The binder covers a surface on the BTB domain of the Caenorhabditis elegans Speckle-type POZ protein homolog where a strand lies beside a helix, with loops at the margins. The binder is a nanobody, and both chains are numbered sequentially rather than by an antibody scheme. All structures and effects on binding are computational predictions, not measurements.

Target sequence: SDFTLVCKSDLGSPTQTFHIHKAILAARSRVFSAMFEHHMQESDTNMTTVDDIEPEVMRELLVYMYTGQTKYIE

Starting nanobody: EVQLVESGGGVVQPGGSLRLSCAASGFTFSHHLMYWYRQAAGIERELIASILSSGFTDYVKSVKGRFTISRDNSENTMYLQMNSLRAEDTGLYYCAKAEVPEDFDFGPDGEIDYYWGQGTLVTVSS

Here is the predicted structure of the unmutated complex.
Amino acid sequence: SDFTLVCKSDLGSPTQTFHIHKAILAARSRVFSAMFEHHMQESDTNMTTVDDIEPEVMRELLVYMYTGQTKYIE
Amino acid sequence: EVQLVESGGGVVQPGGSLRLSCAASGFTFSHHLMYWYRQAAGIERELIASILSSGFTDYVKSVKGRFTISRDNSENTMYLQMNSLRAEDTGLYYCAKAEVPEDFDFGPDGEIDYYWGQGTLVTVSS
């Protein structure tokens, strides 16, 4: 992995940490591609916090993007 | 322990229909992305359809419009409705669930391991 997402819950679920590969996510999602580009312009860290999506939902989206599906997630 | 059990396979004529079931246990079925794969003799398993916990579905080109994946979260069961079956659809059909580490750390290569069922055989033959 080359990037860390820290995903916080508004619903009482535990915070989850995801160790991901930027190239995989950027290839499958315009949102992640834009996020990585913007994050690099503002910070030298290899991590960010996400709080606008529940950790379990994020986990499922990440698995989907890693499994070789060719369809974008909206 | 994670268990996946396929059923509903059989012998059908070209143009026929079958409905496969995948009974799941050992995990919270309603929270997980699920897959159908198939394997013809002598080749690698191929992904044919996926369904997210939300009900969002995705299909490979060769089955799109003919197959429908669905799930019943109250029964912990995933289904595959197969219509307009062709001889090339013959094979062993598997349901699958990705094995995801707690911290989503697949290591340097990003490889994903899967849990598989035993498979159910579909034969399309006149």

At the outset, CDR1 and CDR2 rest mainly against target Glu60, Val63, Tyr64 and Thr67 on the helix. CDR3 reaches the strand and sets its Phe104 in a hydrophobic pocket lined by target Phe18, Ile20, Leu62, Val63 and Tyr66. Every replacement is in the nanobody, and each design is compared with the baseline, the best sequence up to that point.

Design 1 combines p.Tyr35Thr, p.Asp58Thr and p.Asp105Tyr, and is predicted to diminish binding. In the baseline, binder Tyr35 and Asp58 hydrogen-bond to target Thr67 and Tyr64 respectively, while binder Asp105 lies against target His19. Threonine may not reproduce those bonds, but the variant cannot be placed reliably enough to tell.

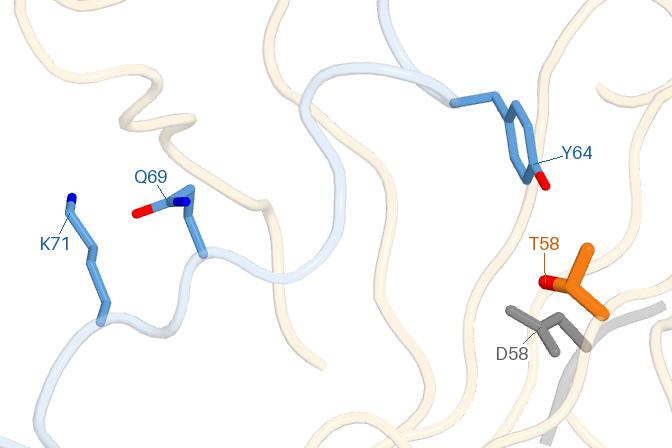
The p.Asp58Thr replacement, with the old side chain gray, the new one orange, and target Tyr64, Gln69 and Lys71 blue. The close-ups each come from a single predicted structure, whose polar contacts are dashed; the text goes by what most predictions agree on, which may be fewer bonds.

With p.Leu52Tyr, p.Glu102Ser, p.Phe106Tyr and p.Gly110Asp in design 2, computed binding goes down. Binder Leu52 originally sits against target Glu60 and Tyr64, and binder Phe106 against target Tyr66. Larger, more polar tyrosines could disturb either contact, although the new binding mode is uncertain.

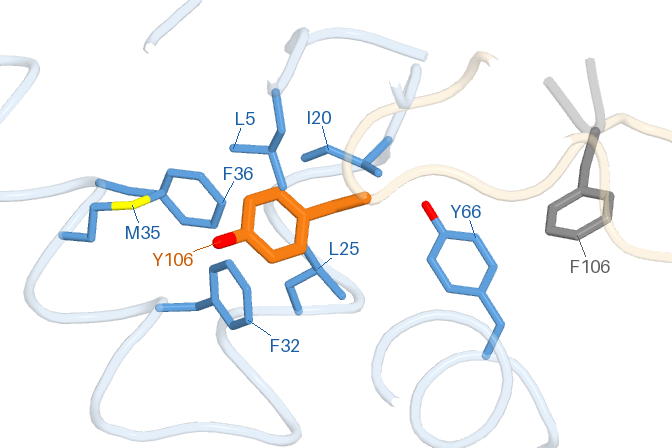
The p.Phe106Tyr replacement overlaid on the baseline pose, with target Ile20, Leu25, Phe32 and Tyr66 among the residues drawn.

Design 3 carries p.Val100Trp, p.Pro101Trp, p.Phe106Val and p.Gly107Thr, a set that is expected to hurt. Binder Val100 touches target Val63 in the baseline, and the backbone of binder Pro101 bonds to target Arg59. Consecutive tryptophans may crowd this stretch of helix, but no dependable complex emerges to confirm it.

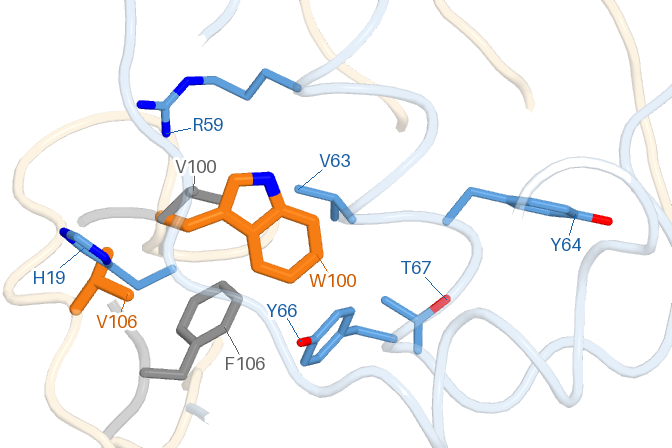
The p.Val100Trp and p.Phe106Val replacements on the baseline pose, with target Arg59, Val63 and Tyr66.

Predicted affinity decreases in design 4, with p.Leu33Pro, p.Glu102Asp and p.Ile112Leu. Binder Leu33 nestles against target Glu60, Val63 and Tyr64 and makes a backbone hydrogen bond to that glutamate. Proline lacks an amide hydrogen and restricts the backbone, which makes it a plausible culprit, though the variant's geometry is unresolved.

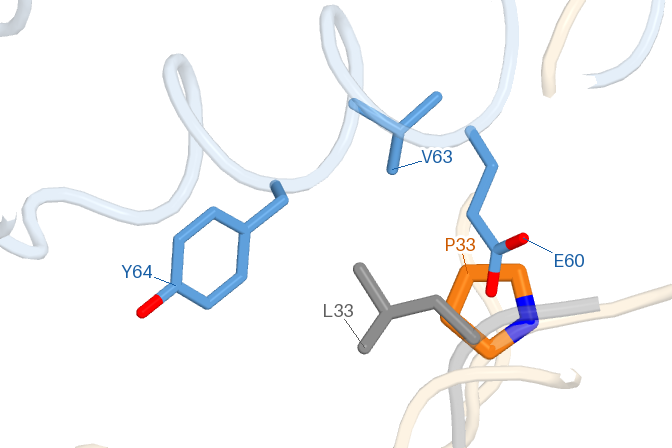
The p.Leu33Pro replacement beside target Glu60, Val63 and Tyr64.

In design 5, p.His32Tyr, p.Asp58Glu, p.Val100Leu and p.Asp105Ser are together predicted to be harmful. Binder positions 58 and 100 keep their chemistry but grow longer, which might spoil their fit to target Tyr64 and Val63. The model gives no trustworthy new contacts against which to test this idea.

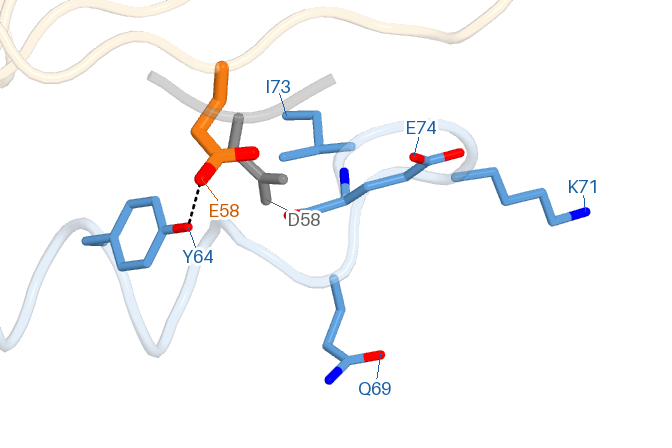
The p.Asp58Glu replacement with target Tyr64, Gln69 and Lys71.

Design 6 introduces p.Ser50Gln, p.Phe56Asp, p.Asp103Phe and p.Gly110Phe, and computed binding falls. It removes the ring of binder Phe56 from target Lys71 and alters binder Asp103, whose backbone pairs with that of target His19. Such pairing needs no particular side chain, so any effect there is probably indirect. The variant's placement is unclear.

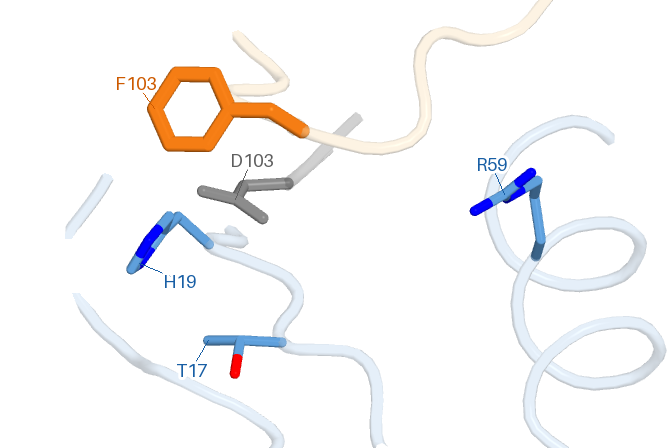
The p.Asp103Phe replacement with target Thr17, His19 and Arg59.

Design 7 pairs p.His32Tyr with p.Asp58Tyr and is predicted to diminish binding. Binder His32 only grazes target Glu60, so losing the carboxylate that bonds to target Tyr64 seems the likelier cause. No reliable pose is obtained, but the threonine and glutamate variants at binder position 58 fit this reading.

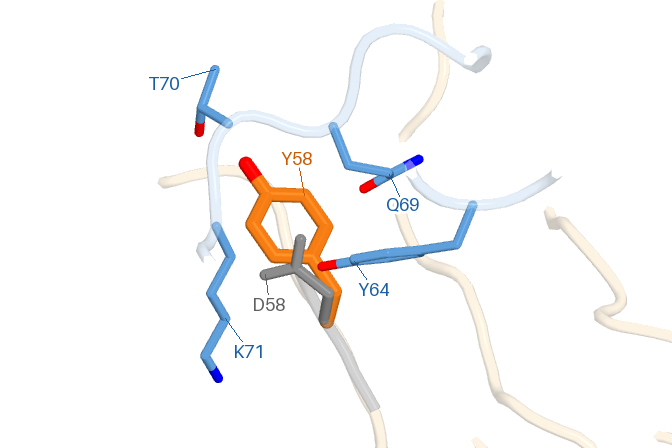
The p.Asp58Tyr replacement on the baseline pose, with target Tyr64, Gln69, Thr70 and Lys71.

For design 8, with p.Tyr35His, p.Ser50Asn, p.Pro101Tyr and p.Asp105Phe, predicted affinity decreases. Histidine may fall short of target Thr67, which binder Tyr35 reaches, and removing the proline may loosen CDR3 near target Arg59. Both ideas are tentative because the complex is poorly defined.

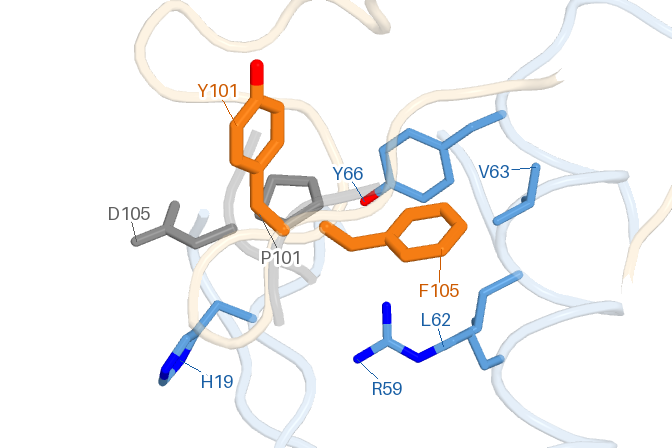
The p.Asp105Phe and p.Pro101Tyr replacements on the baseline pose, with target His19, Arg59 and Val63.

Design 9 brings together p.Leu52Asn, p.Ser53Lys and p.Phe104Ile and is expected to hurt binding. Binder Leu52 and Ser53 both engage target Glu60, the serine through hydrogen bonds, and binder Phe104 fills the pocket. Lysine near a glutamate looks attractive, but it does not rescue the set, and isoleucine may underfill the pocket. The model does not settle on an arrangement.

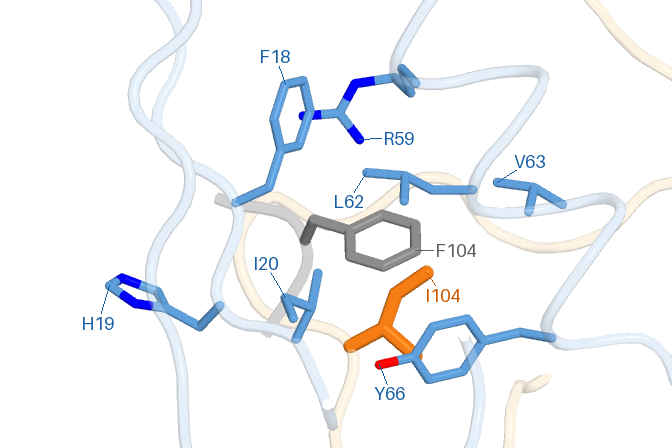
The p.Phe104Ile replacement on the baseline pose, among target Phe18, Ile20, Leu62, Val63 and Tyr66.

In design 10, p.Leu33Pro and p.Ala98Val are jointly predicted to be harmful. Binder Ala98 scarcely reaches target Val63, whereas binder Leu33 lies well against the helix. The proline, shared with design 4, is again suspect, although no convincing complex is available. The starting sequence remains the baseline.

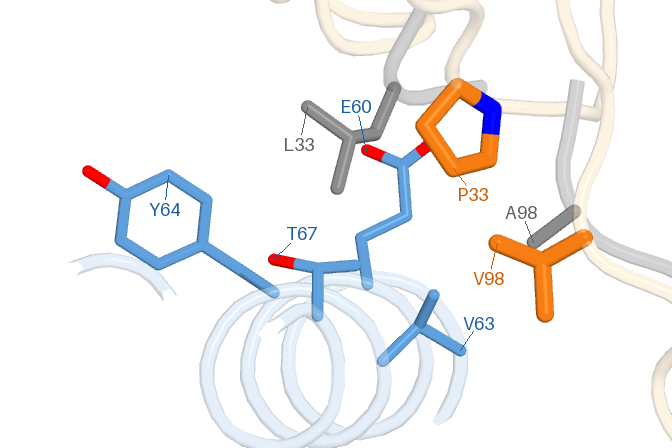
The p.Leu33Pro and p.Ala98Val replacements with target Glu60, Val63, Tyr64 and Thr67.

Design 11 combines p.Phe104Thr, p.Gly107Asp and p.Pro108Phe, and is predicted to boost binding. The pose shifts, and binder Phe108 takes over the very pocket that Phe104 vacates. Its backbone pairs with target His19 and keeps the bond to target His21 previously made by the proline. Binder Thr104 now makes a backbone bond to target Gln16, binder Asp105 moves from target His19 to Thr17, and binder Asp107 leans on that histidine.

The backbone bonds of binder Glu102 and Asp103 are lost. The gain plausibly comes from a new loop register that follows more of the strand while keeping a ring in the pocket. All three replacements carry forward.

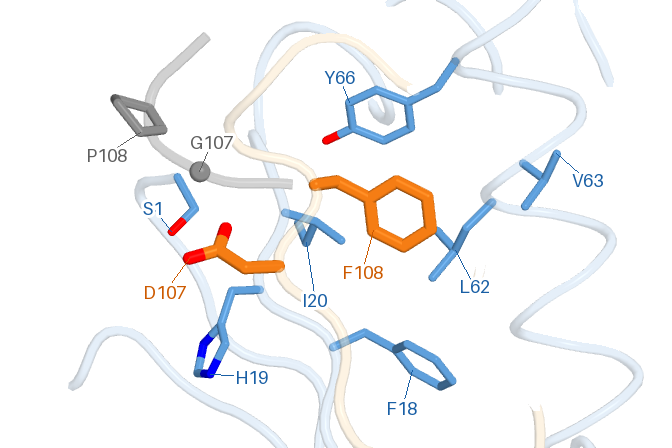
The p.Pro108Phe and p.Gly107Asp replacements, with the old binder laid onto the new pose, beside target Phe18, His19, Ile20, Leu62, Val63 and Tyr66.

With p.Asp109Ser and p.Gly110Glu in design 12, computed binding goes up. Binder Asp109 hydrogen-bonds to target His21 and the backbone of target Ser1, whereas the new serine merely rests against Ser1 in this model. Binder position 110 has no steady partner before or after, and binder Phe108 loses its bond to target His21. The contacts do not explain the improvement. Both replacements join the baseline.

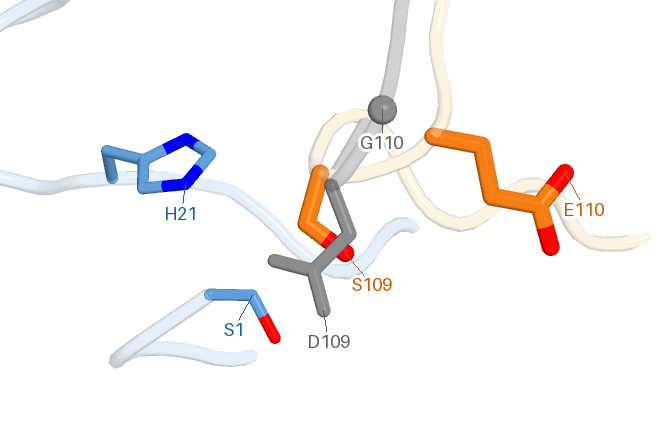
The p.Asp109Ser and p.Gly110Glu replacements with target Ser1 and His21.

Design 13 carries p.Tyr35Leu and p.Ser53Phe, and predicted affinity decreases. Binder Leu35 only brushes target Thr67 and cannot make the tyrosine's hydrogen bond. Binder Phe53 spreads over target Glu56, Val57 and Glu60, retaining the backbone bond to Glu60 but losing the side-chain one. Binder Ile112 and Tyr114 also leave target Thr67. New packing apparently fails to compensate for these losses, and the design is set aside.

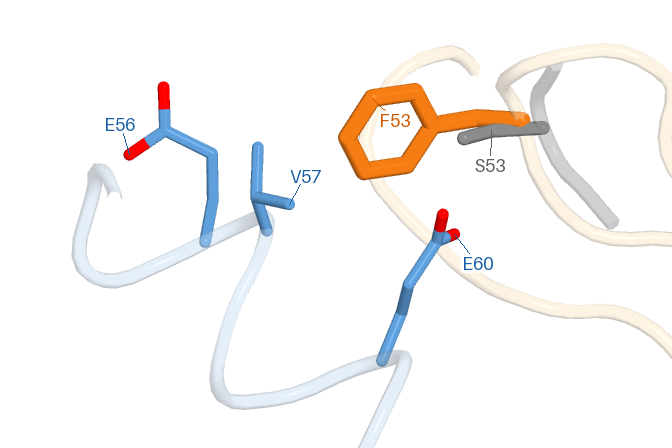
The p.Ser53Phe replacement against target Glu56, Val57 and Glu60.

Design 14 introduces p.Phe29Leu, p.Tyr59Asp, p.Ala98Val and p.Asp113Pro, a set that is expected to help. Only binder Val98 contacts the target steadily, turning alanine's marginal touch on target Val63 into hydrophobic packing. Binder Tyr35 gains contact with target Tyr64 and a hydrogen bond to the backbone of target Gly68, while binder Leu33 lets go of target Glu60. The valine may contribute, but it also occurs in design 10, and the other replacements could act by reshaping the loops. All four are kept.

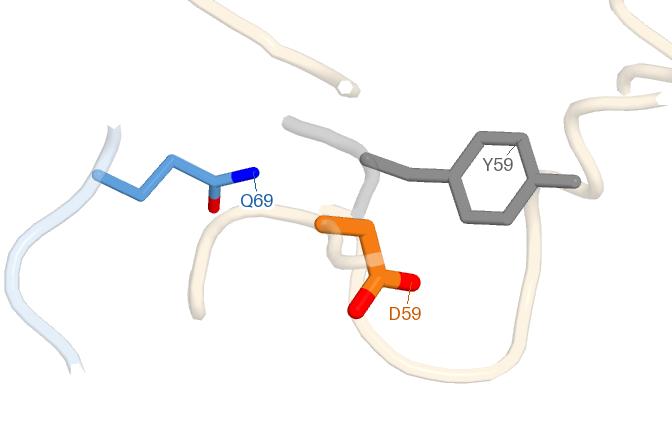
The p.Tyr59Asp replacement with target Gln69.

In design 15, p.Ser50Asn, p.Asp105Tyr, p.Phe108Leu and p.Tyr114Arg are predicted to diminish binding greatly. Each alters a baseline contact: binder Ser50 with target Tyr64, binder Asp105 with target Thr17 and His19, binder Phe108 with the pocket, and binder Tyr114 with target Thr67. Losing the pocket's ring may matter, but the variant has no credible placement and the effects cannot be separated.

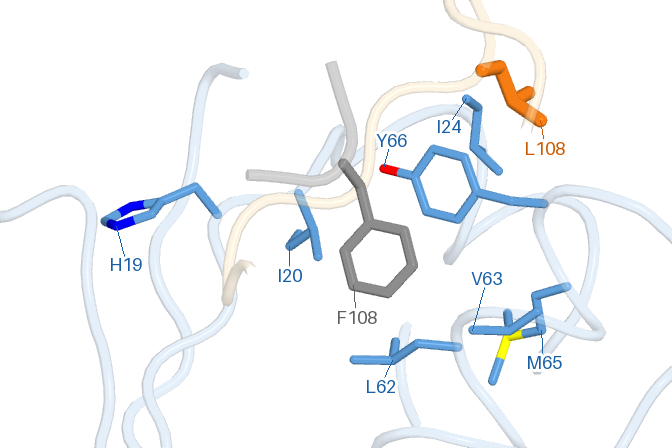
The p.Phe108Leu replacement on the baseline pose, with target Ile20, Leu62, Val63 and Tyr66.

With p.Leu52His, p.Glu102Ser and p.Phe108Val in design 16, computed binding goes down sharply. Binder Val108 keeps the backbone pairing with target His19 and touches target Ile20, Leu62 and Tyr66, but no longer reaches Phe18 or Val63. Binder His52 loses the leucine's contact with target Glu60, and binder position 102 stays peripheral. Binder Ser109 also loses the hydrogen bonds to target Ser1 and His21 that it makes in the current baseline. An underfilled pocket would account for both this result and the preceding one, although neither design isolates it.

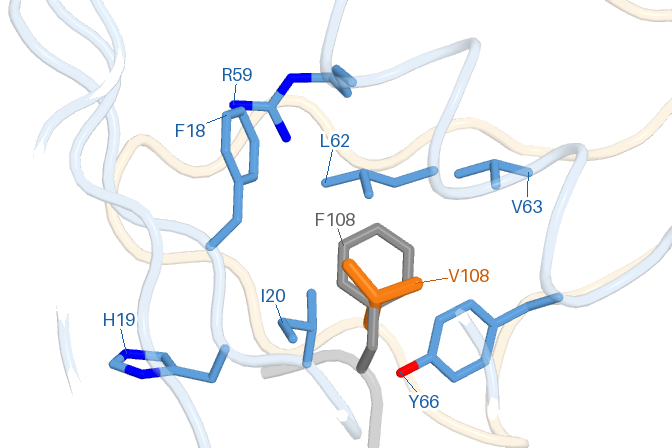
The p.Phe108Val replacement among target Phe18, Ile20, Leu62, Val63 and Tyr66.

The best overall is design 14, which also carries the replacements from designs 11 and 12. Its predicted binding is far better than that of the start, and its interface is modelled with moderate confidence.

Final nanobody: EVQLVESGGGVVQPGGSLRLSCAASGFTLSHHLMYWYRQAAGIERELIASILSSGFTDDVKSVKGRFTISRDNSENTMYLQMNSLRAEDTGLYYCAKVEVPEDTDFDFSEEIPYYWGQGTLVTVSS

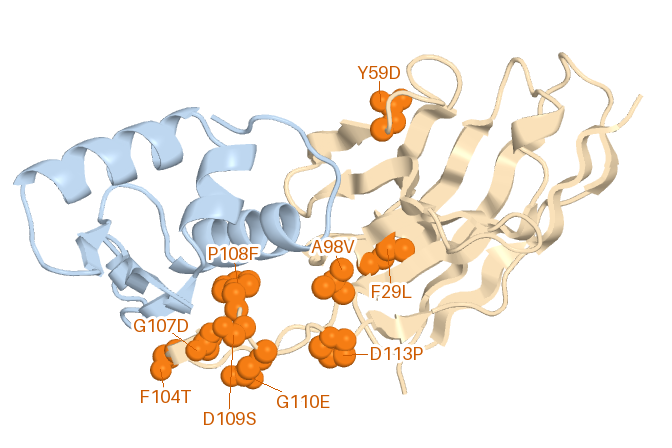
The whole final complex, with the target pale blue, the binder pale orange and side chains that differ from the start as orange spheres.

The predictions favor a binder that places a phenylalanine in the pocket formed by target Phe18, Ile20, Leu62, Val63 and Tyr66. In the best model the ring comes from binder position 108, while the backbone of binder residues 104, 106 and 108 pairs with the target strand at Thr17 and His19. Along the helix, the favored binder offers aliphatic side chains at positions 33, 52, 98 and 100, around target Val63 and Tyr64. Polar groups border this packing: binder Ser53 bonds to target Glu60, binder Tyr35 to target Thr67 and Gly68, and binder Asp58 to target Tyr64, with a salt bridge to target Lys71.

Because replacements are always tested in groups, preferences at single positions remain inferences. Within that limit, the predictions argue against leaving only a smaller aliphatic residue in the pocket, putting proline at binder position 33, replacing binder Leu52 with a more polar residue, or exchanging the hydrogen-bonding side chains at binder positions 35, 53 and 58.